Antibody recognition of the GcrA cell cycle regulator

The target is the GcrA cell cycle regulator from Pseudomonadota: MQSTWPLVKRWTAEEHHRLKTLAESGMRADEIAATLSRSEKAVRARAWQHGITLKLLAPKPGPPKRVHVKTR

The starting antibody Fv, numbered sequentially along each chain: VH: EVQLVQSGAEVKKPGASVKVSCKASGYSITTYGTHWVRQAPGQGLEWIGGISLHYDLTVYRRKFQGRVTMTADTSTSTVYMELSSLRSEDTAVYYCARQFGRSPFDVWGQGTLVTVSS VL: DVQVTQSPSSLSASVGDRVTITCRSSQSLVDDDGNKYLSWYLHKPGKAPQLLIYEASKRASGVPDRFSGSGSGTDFTLTISSLQPEDFATYYCMQSLEFPFTFGQGTKVEIK

In silico complex, binder last:
Amino acid sequence: MQSTWPLVKRWTAEEHHRLKTLAESGMRADEIAATLSRSEKAVRARAWQHGITLKLLAPKPGPPKRVHVKTR
Amino acid sequence: EVQLVQSGAEVKKPGASVKVSCKASGYSITTYGTHWVRQAPGQGLEWIGGISLHYDLTVYRRKFQGRVTMTADTSTSTVYMELSSLRSEDTAVYYCARQFGRSPFDVWGQGTLVTVSS
Amino acid sequence: DVQVTQSPSSLSASVGDRVTITCRSSQSLVDDDGNKYLSWYLHKPGKAPQLLIYEASKRASGVPDRFSGSGSGTDFTLTISSLQPEDFATYYCMQSLEFPFTFGQGTKVEIK
């Protein structure tokens, strides 16, 4: 597995603004992803880069320890 | 008060793996992201990747994808970076660093020298 | 990927000199709210890198006021107004607009 992660789809200023607006309205990360036609991982990564708080699904017991290597 | 303390230096043979630890104190690793940066001899700083427990995400620079794994243990406030299939060009000092908002890398670990030689 | 390029790659200077280092990005590092995703680091051999400037122009805690950052868009500058003996080091800019985060090649500031 390589991964190169060939993420070539850049965020437009309009898309970024929509992400911020939807997050502020309390929309969950998976719902935002569906709305923007982006993967949930892309939404979470963009939010992380820019300090945008996301509403996430309730985690399973013991959640953050299960963060994994991205697969292609 | 805010501090990152890394595990000690490692010497490895080509093909082996190394796992470097980064213990955080004075803040929660579930709040702030942790990144790994290395510097090979005579080279500049190179970002390897990062882990965010808040966003439930790991991201890796493409050249390391498939060879690097970042994990965390909240009970010990420790982040780990494991690099496998080591090569001589992986010889470097490896740093962990805390991301603070839009100001990445306000706190750094002391560095861990990893030497890969036959 | 966003690329950042520093210049010069090295320079020689004397204590008291004004030093200017530039960093140029392959695309704008400023978002619609005016946030600037450019930081500067100081790095000495055997020590961890140290954050000097974040958001292009804001000094990190404990950084002397002889260090200043400026710029917007794709062009950014770190200035040391009066070089001190402890300032001989390698300086890096880094963009954090998007992953992968990328560093400039570094500028080594040496004693003349």

All structures and changes in binding described here are predictions, not measurements.

1. The first variant is VH Gly50→Val + VL Asp33→Trp + VL Phe99→Val. In the starting parent, Gly50 grazes target Trp48, Asp33 forms a salt bridge with target Lys20, and Phe99 rests against target Ala45, Trp48 and Gln49. The result is a predicted loss, and the parent stays. No reliable pose emerges, so the cost cannot be traced to any one replacement.

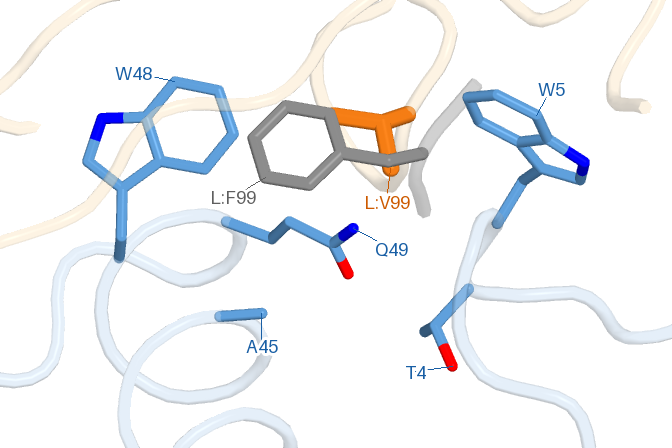
VL Phe99→Val near target Ala45, Trp48 and Gln49, with the old side chain gray, the new one orange and target residues blue. Dashes in these pictures mark polar contacts in a single prediction; the description keeps to bonds found in a majority of the models.

2. VH Gln99→Ala shortens a CDR-H3 side chain that lies against target Trp48 and hydrogen-bonds to it. Predicted binding is essentially unchanged, and the parent is retained. Alanine makes no lasting contact, but the pose shifts, which may compensate.

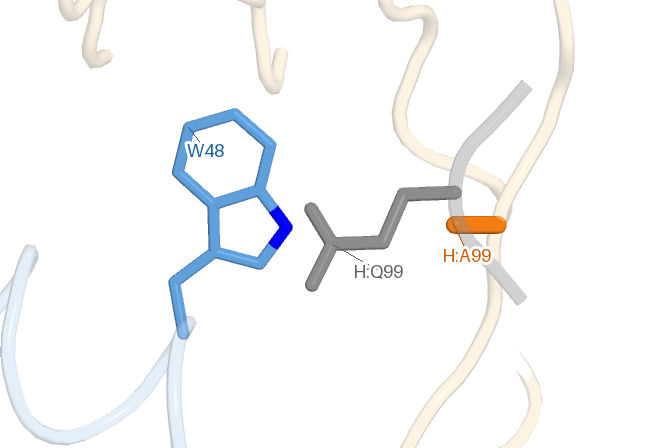
VH Gln99→Ala beside target Trp48.

3. VH His54→Tyr + VL Leu97→Asp alters a CDR-H2 residue that brushes target Leu56 and a CDR-L3 residue whose backbone hydrogen-bonds to target His50. A large predicted gain makes this the parent. In a shifted pose, Tyr54 and neighboring VH Tyr55 both lean on target Leu56 and bond to the backbone of target Leu54. Asp97 keeps the original bond, adds a side-chain bond to target His50, and reaches target Arg46 through its backbone. Either replacement, or both, could account for the gain.

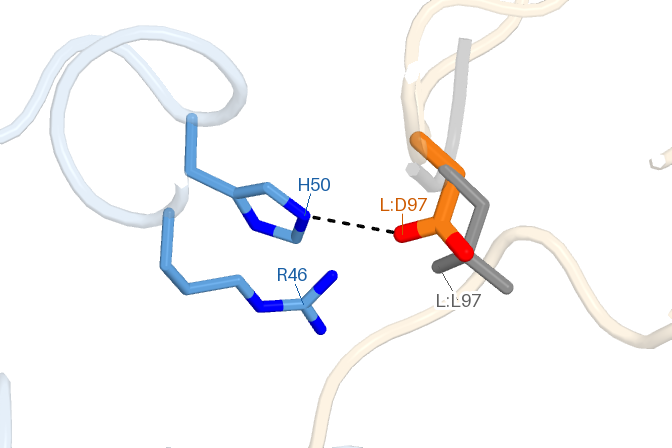
VL Leu97→Asp with target Arg46 and His50.

4. VH Ser52→Val replaces a small polar CDR-H2 residue lying against target Trp48. The predicted loss is large, and serine stays. Valine still meets the tryptophan, but the pose moves, suggesting that a branched, nonpolar side chain fits poorly here.

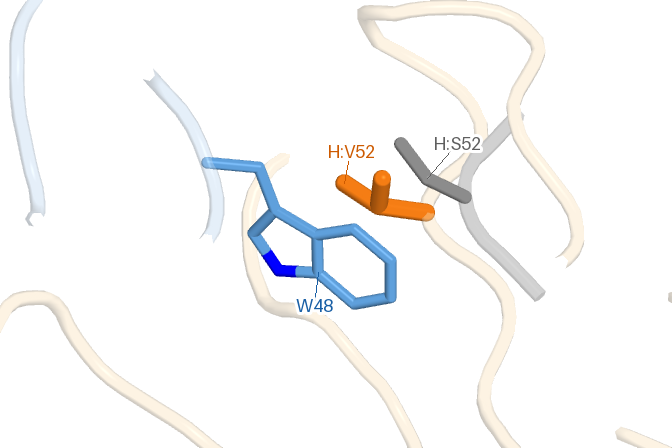
VH Ser52→Val beside target Trp48.

5. VH Ser52→Asn changes the same neighbor of target Trp48. It brings a predicted gain and is carried forward. Asparagine preserves the contact, while an adjusted pose sets VH Tyr54 against target Thr53 and VH Tyr55 against target Ala47. A polar side chain without valine's β-branch may let the loop seat better.

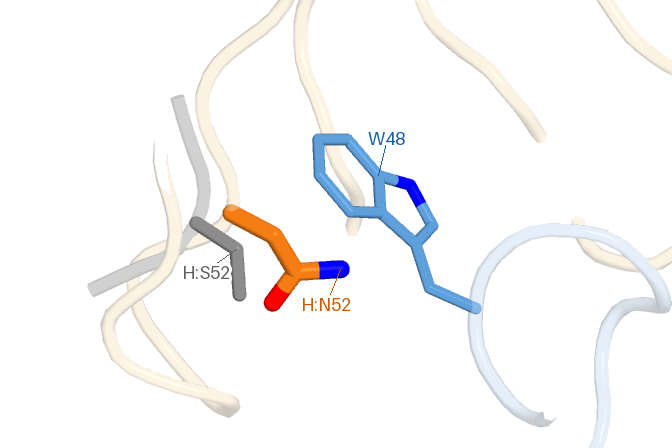
VH Ser52→Asn beside target Trp48.

6. Next comes VH Tyr54→Lys + VH Leu57→Asp + VL Phe99→Lys. Tyr54 engages target Thr53, Leu54 and Leu56; Leu57 lies along target Lys41, Arg44, Ala45 and Trp48; and Phe99 covers target Trp48 and Gln49. With a large predicted loss, the variant is dropped. It has no dependable pose, but placing charges at these packing positions plausibly sacrifices nonpolar contact.

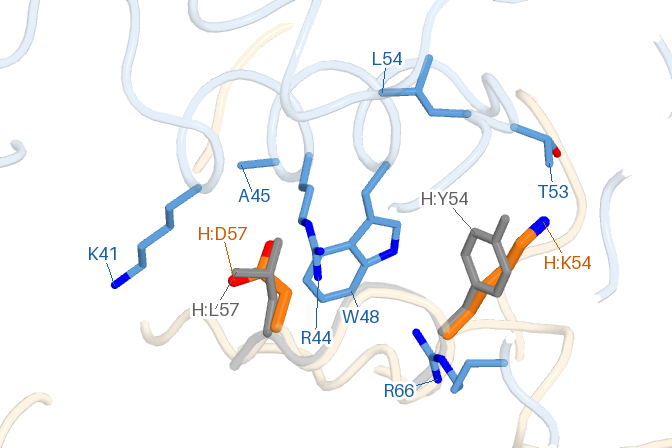
VH Leu57→Asp + VH Tyr54→Lys, overlaid on the parent's pose, near target Lys41, Arg44, Trp48, Thr53 and Leu54.

7. In VH Thr31→Ser + VH Arg102→Gln + VH Ser103→Pro, only the outgoing arginine reaches the target, skimming its His50 and Gly51. A predicted gain follows, and the variant becomes the parent. None of the new residues makes steady contact. Instead the pose shifts, VH Phe100 settles on target Trp48, and VH Gln99 adds hydrogen bonds to target Trp48 and Gln49. The benefit appears indirect, perhaps through a reshaped CDR-H3, and cannot be assigned to one replacement.

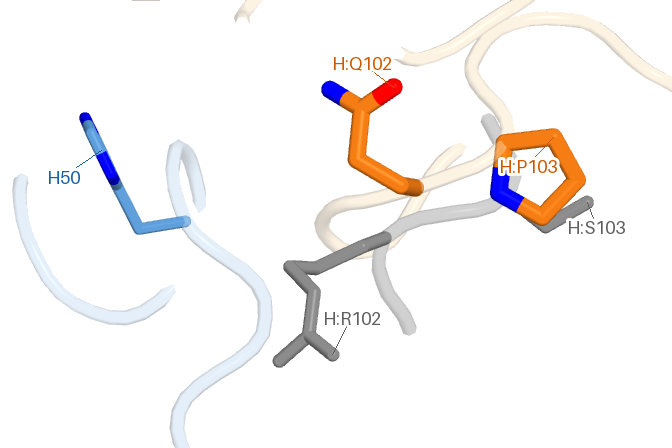
VH Arg102→Gln + VH Ser103→Pro near target His50.

8. VH Ile51→Leu + VH Asn52→Tyr + VL Asp31→Ser spans both chains. Ile51 grazes target Trp48, Asn52 rests on it, and Asp31 pairs with target Lys20. The variant shows a large predicted loss and is set aside. Leu51 and Tyr52 keep similar contacts, but Ser31 only brushes target His16, and VH Tyr54 loses its bond to target Leu54. The missing salt bridge and the added bulk at VH 52 are both plausible causes.

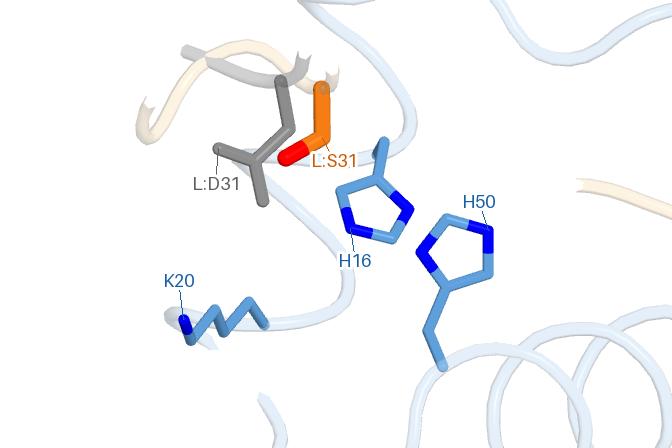
VL Asp31→Ser with target His16, Lys20 and His50.

9. VH Asn52→Thr again changes the residue lying against target Trp48. A loss is predicted, so asparagine remains. Threonine holds the contact in a shifted pose. Like valine it is β-branched, which suggests that shape matters here as well as polarity, although the contacts alone do not explain the difference.

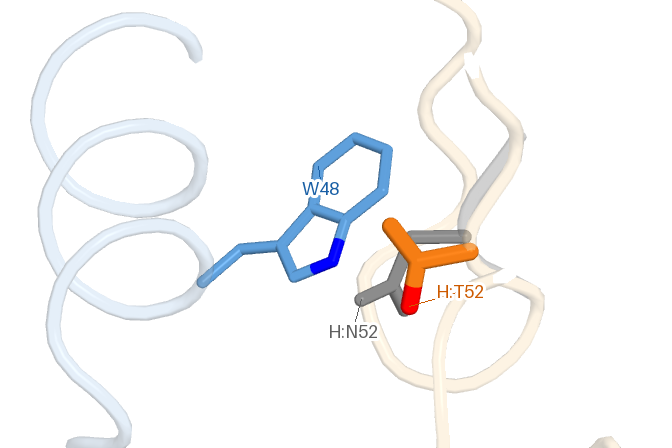
VH Asn52→Thr beside target Trp48.

10. This variant combines VH Asn52→Ser + VH Gln99→Arg + VL Asp32→Ser. Asn52 touches target Trp48, Gln99 hydrogen-bonds to target Trp48 and Gln49, and Asp32 bonds to target His17 and pairs with target Lys20. A large predicted loss leaves the parent in place. Ser52 keeps its contact and Arg99 retains only the bonds to the target backbone, while Ser32 gives up both hydrogen bond and salt bridge. As the pose moves, VH Tyr54 and Tyr55 lose their packing against target Leu56. Several costs probably accumulate.

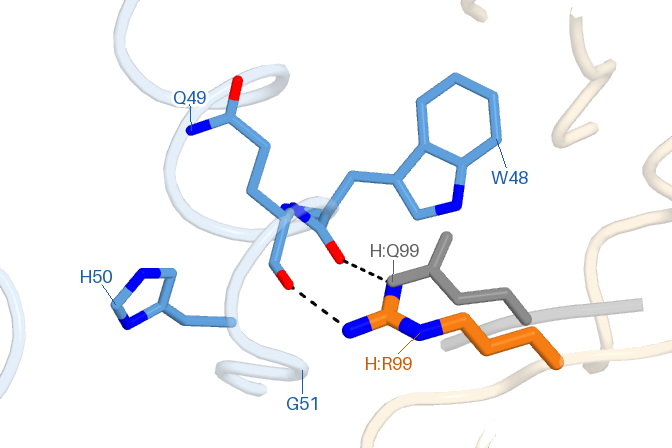
VH Gln99→Arg with target Trp48, Gln49, His50 and Gly51.

11. In VH Asn52→Ser + VH Tyr54→Arg + VH Phe100→Arg, the old residues touch, respectively, target Trp48; target Thr53, Leu54 and Leu56; and target Trp48, Gly51 and Ile52. The outcome is a large predicted loss, and nothing is kept. Ser52 stays on the tryptophan, but both arginines scarcely reach the target, and VH Gln99 and Gly101 lose hydrogen bonds. Flexible cations likely substitute poorly for aromatic rings on this basic target.

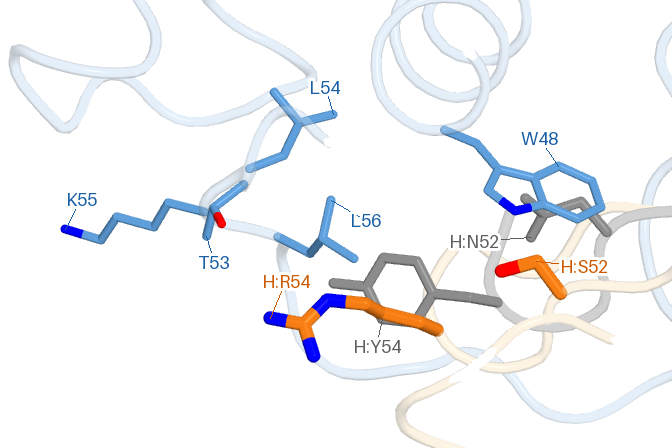
VH Tyr54→Arg + VH Asn52→Ser near target Trp48, Thr53, Leu54 and Leu56.

12. VH Thr58→Glu + VL Gln27→Trp replaces a threonine that grazes target Lys70 and a glutamine hydrogen-bonded to target Arg10. Predicted binding holds about level, and the parent stands. Glu58 finds no stable partner, Trp27 lies against target Arg10, and VL Asp32 lets go of target His17. The new packing may offset the lost bonds, or these contacts may matter little.

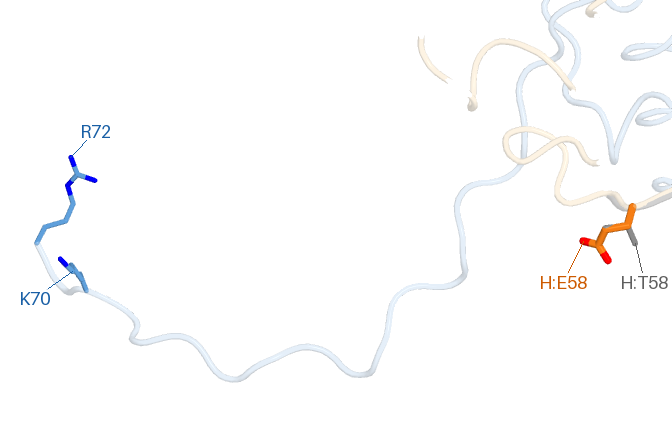
VH Thr58→Glu near target Lys70 and Arg72.

13. VH Gly101→Asp + VL Asp33→Thr + VL Phe99→Gly follows. Gly101 shares a backbone-to-backbone hydrogen bond with target Trp48, Asp33 pairs with target Lys20, and Phe99 covers target Trp48 and Gln49. The variant is discarded after a large predicted loss. No trustworthy pose is available, so crowding at the former glycine and removal of the charge or the ring remain only possible explanations.

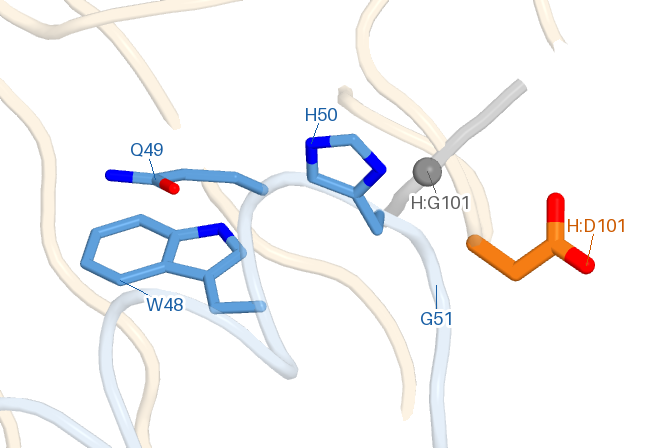
VH Gly101→Asp, overlaid on the parent's pose, with target Trp48, Gln49, His50 and Gly51.

14. VH Leu57→Glu puts an acid where leucine lies along the target helix at Lys41, Arg44, Ala45 and Trp48. This alone gives a large predicted loss, and leucine is retained. Glutamate forms a salt bridge with target Lys41, but the pose shifts and contact with target Ala45 disappears. Despite its basic residues, the patch seems to act as a nonpolar surface, where an ion pair does not repay stripping water from a carboxylate.

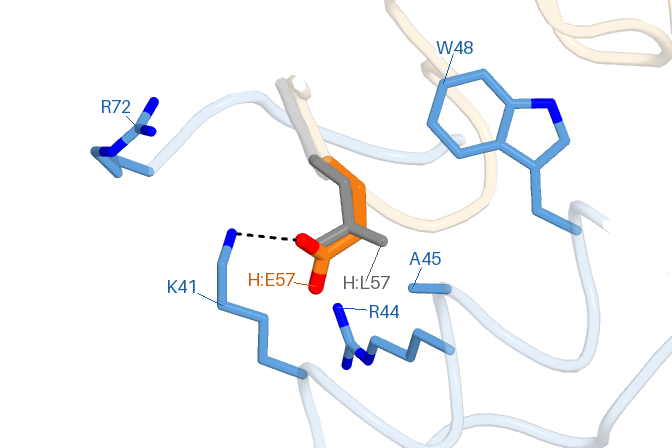
VH Leu57→Glu with target Lys41, Arg44, Ala45 and Trp48.

15. VH Gln99→Thr + VL Glu98→His replaces the glutamine bonded to target Trp48 and Gln49 and a glutamate that skims target Arg10, Arg46 and Gln49. The parent stays, as the predicted loss is large. Both new residues make only glancing contact. VH Phe100 and Gly101 lose their hold on target Trp48, while VL Phe99 and Pro100 move onto target Trp5. Alanine is tolerated at VH 99 in variant 2, so glutamine may matter more after variant 7, though threonine's branching or the histidine could also be responsible.

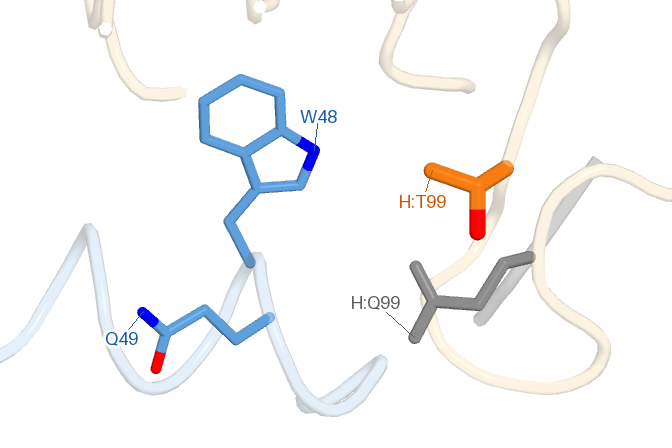
VH Gln99→Thr with target Trp48 and Gln49.

The best design is variant 7, a large predicted gain over the start. It carries VH Thr31→Ser + VH Ser52→Asn + VH His54→Tyr + VH Arg102→Gln + VH Ser103→Pro + VL Leu97→Asp.

Its sequence is: VH: EVQLVQSGAEVKKPGASVKVSCKASGYSITSYGTHWVRQAPGQGLEWIGGINLYYDLTVYRRKFQGRVTMTADTSTSTVYMELSSLRSEDTAVYYCARQFGQPPFDVWGQGTLVTVSS VL: DVQVTQSPSSLSASVGDRVTITCRSSQSLVDDDGNKYLSWYLHKPGKAPQLLIYEASKRASGVPDRFSGSGSGTDFTLTISSLQPEDFATYYCMQSDEFPFTFGQGTKVEIK

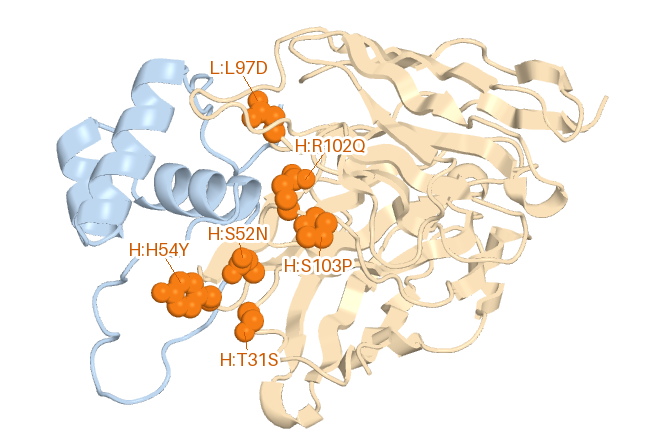
The final complex, with the target pale blue, the binder pale orange and side chains that differ from the start as orange spheres.

The predictions favor a binder that surrounds target Trp48 with aromatic and nonpolar side chains, here VH His35, Tyr55, Leu57, Val59 and Phe100 and VL Phe99, supported by hydrogen bonds from VH Gln99 and Gly101. The clearest preferences, from single replacements, are asparagine at VH 52 and leucine over glutamate at VH 57.

Around this core, combined replacements point to tyrosine at VH 54 against the target's Thr53 to Leu56 loop, aspartate at VL 97 for target Arg46 and His50, and aspartates at VL 31 to 33 facing target Lys20. The predictions disfavor β-branching at VH 52 and, with less certainty about individual causes, removing those acids or trading the packing rings for small or charged side chains.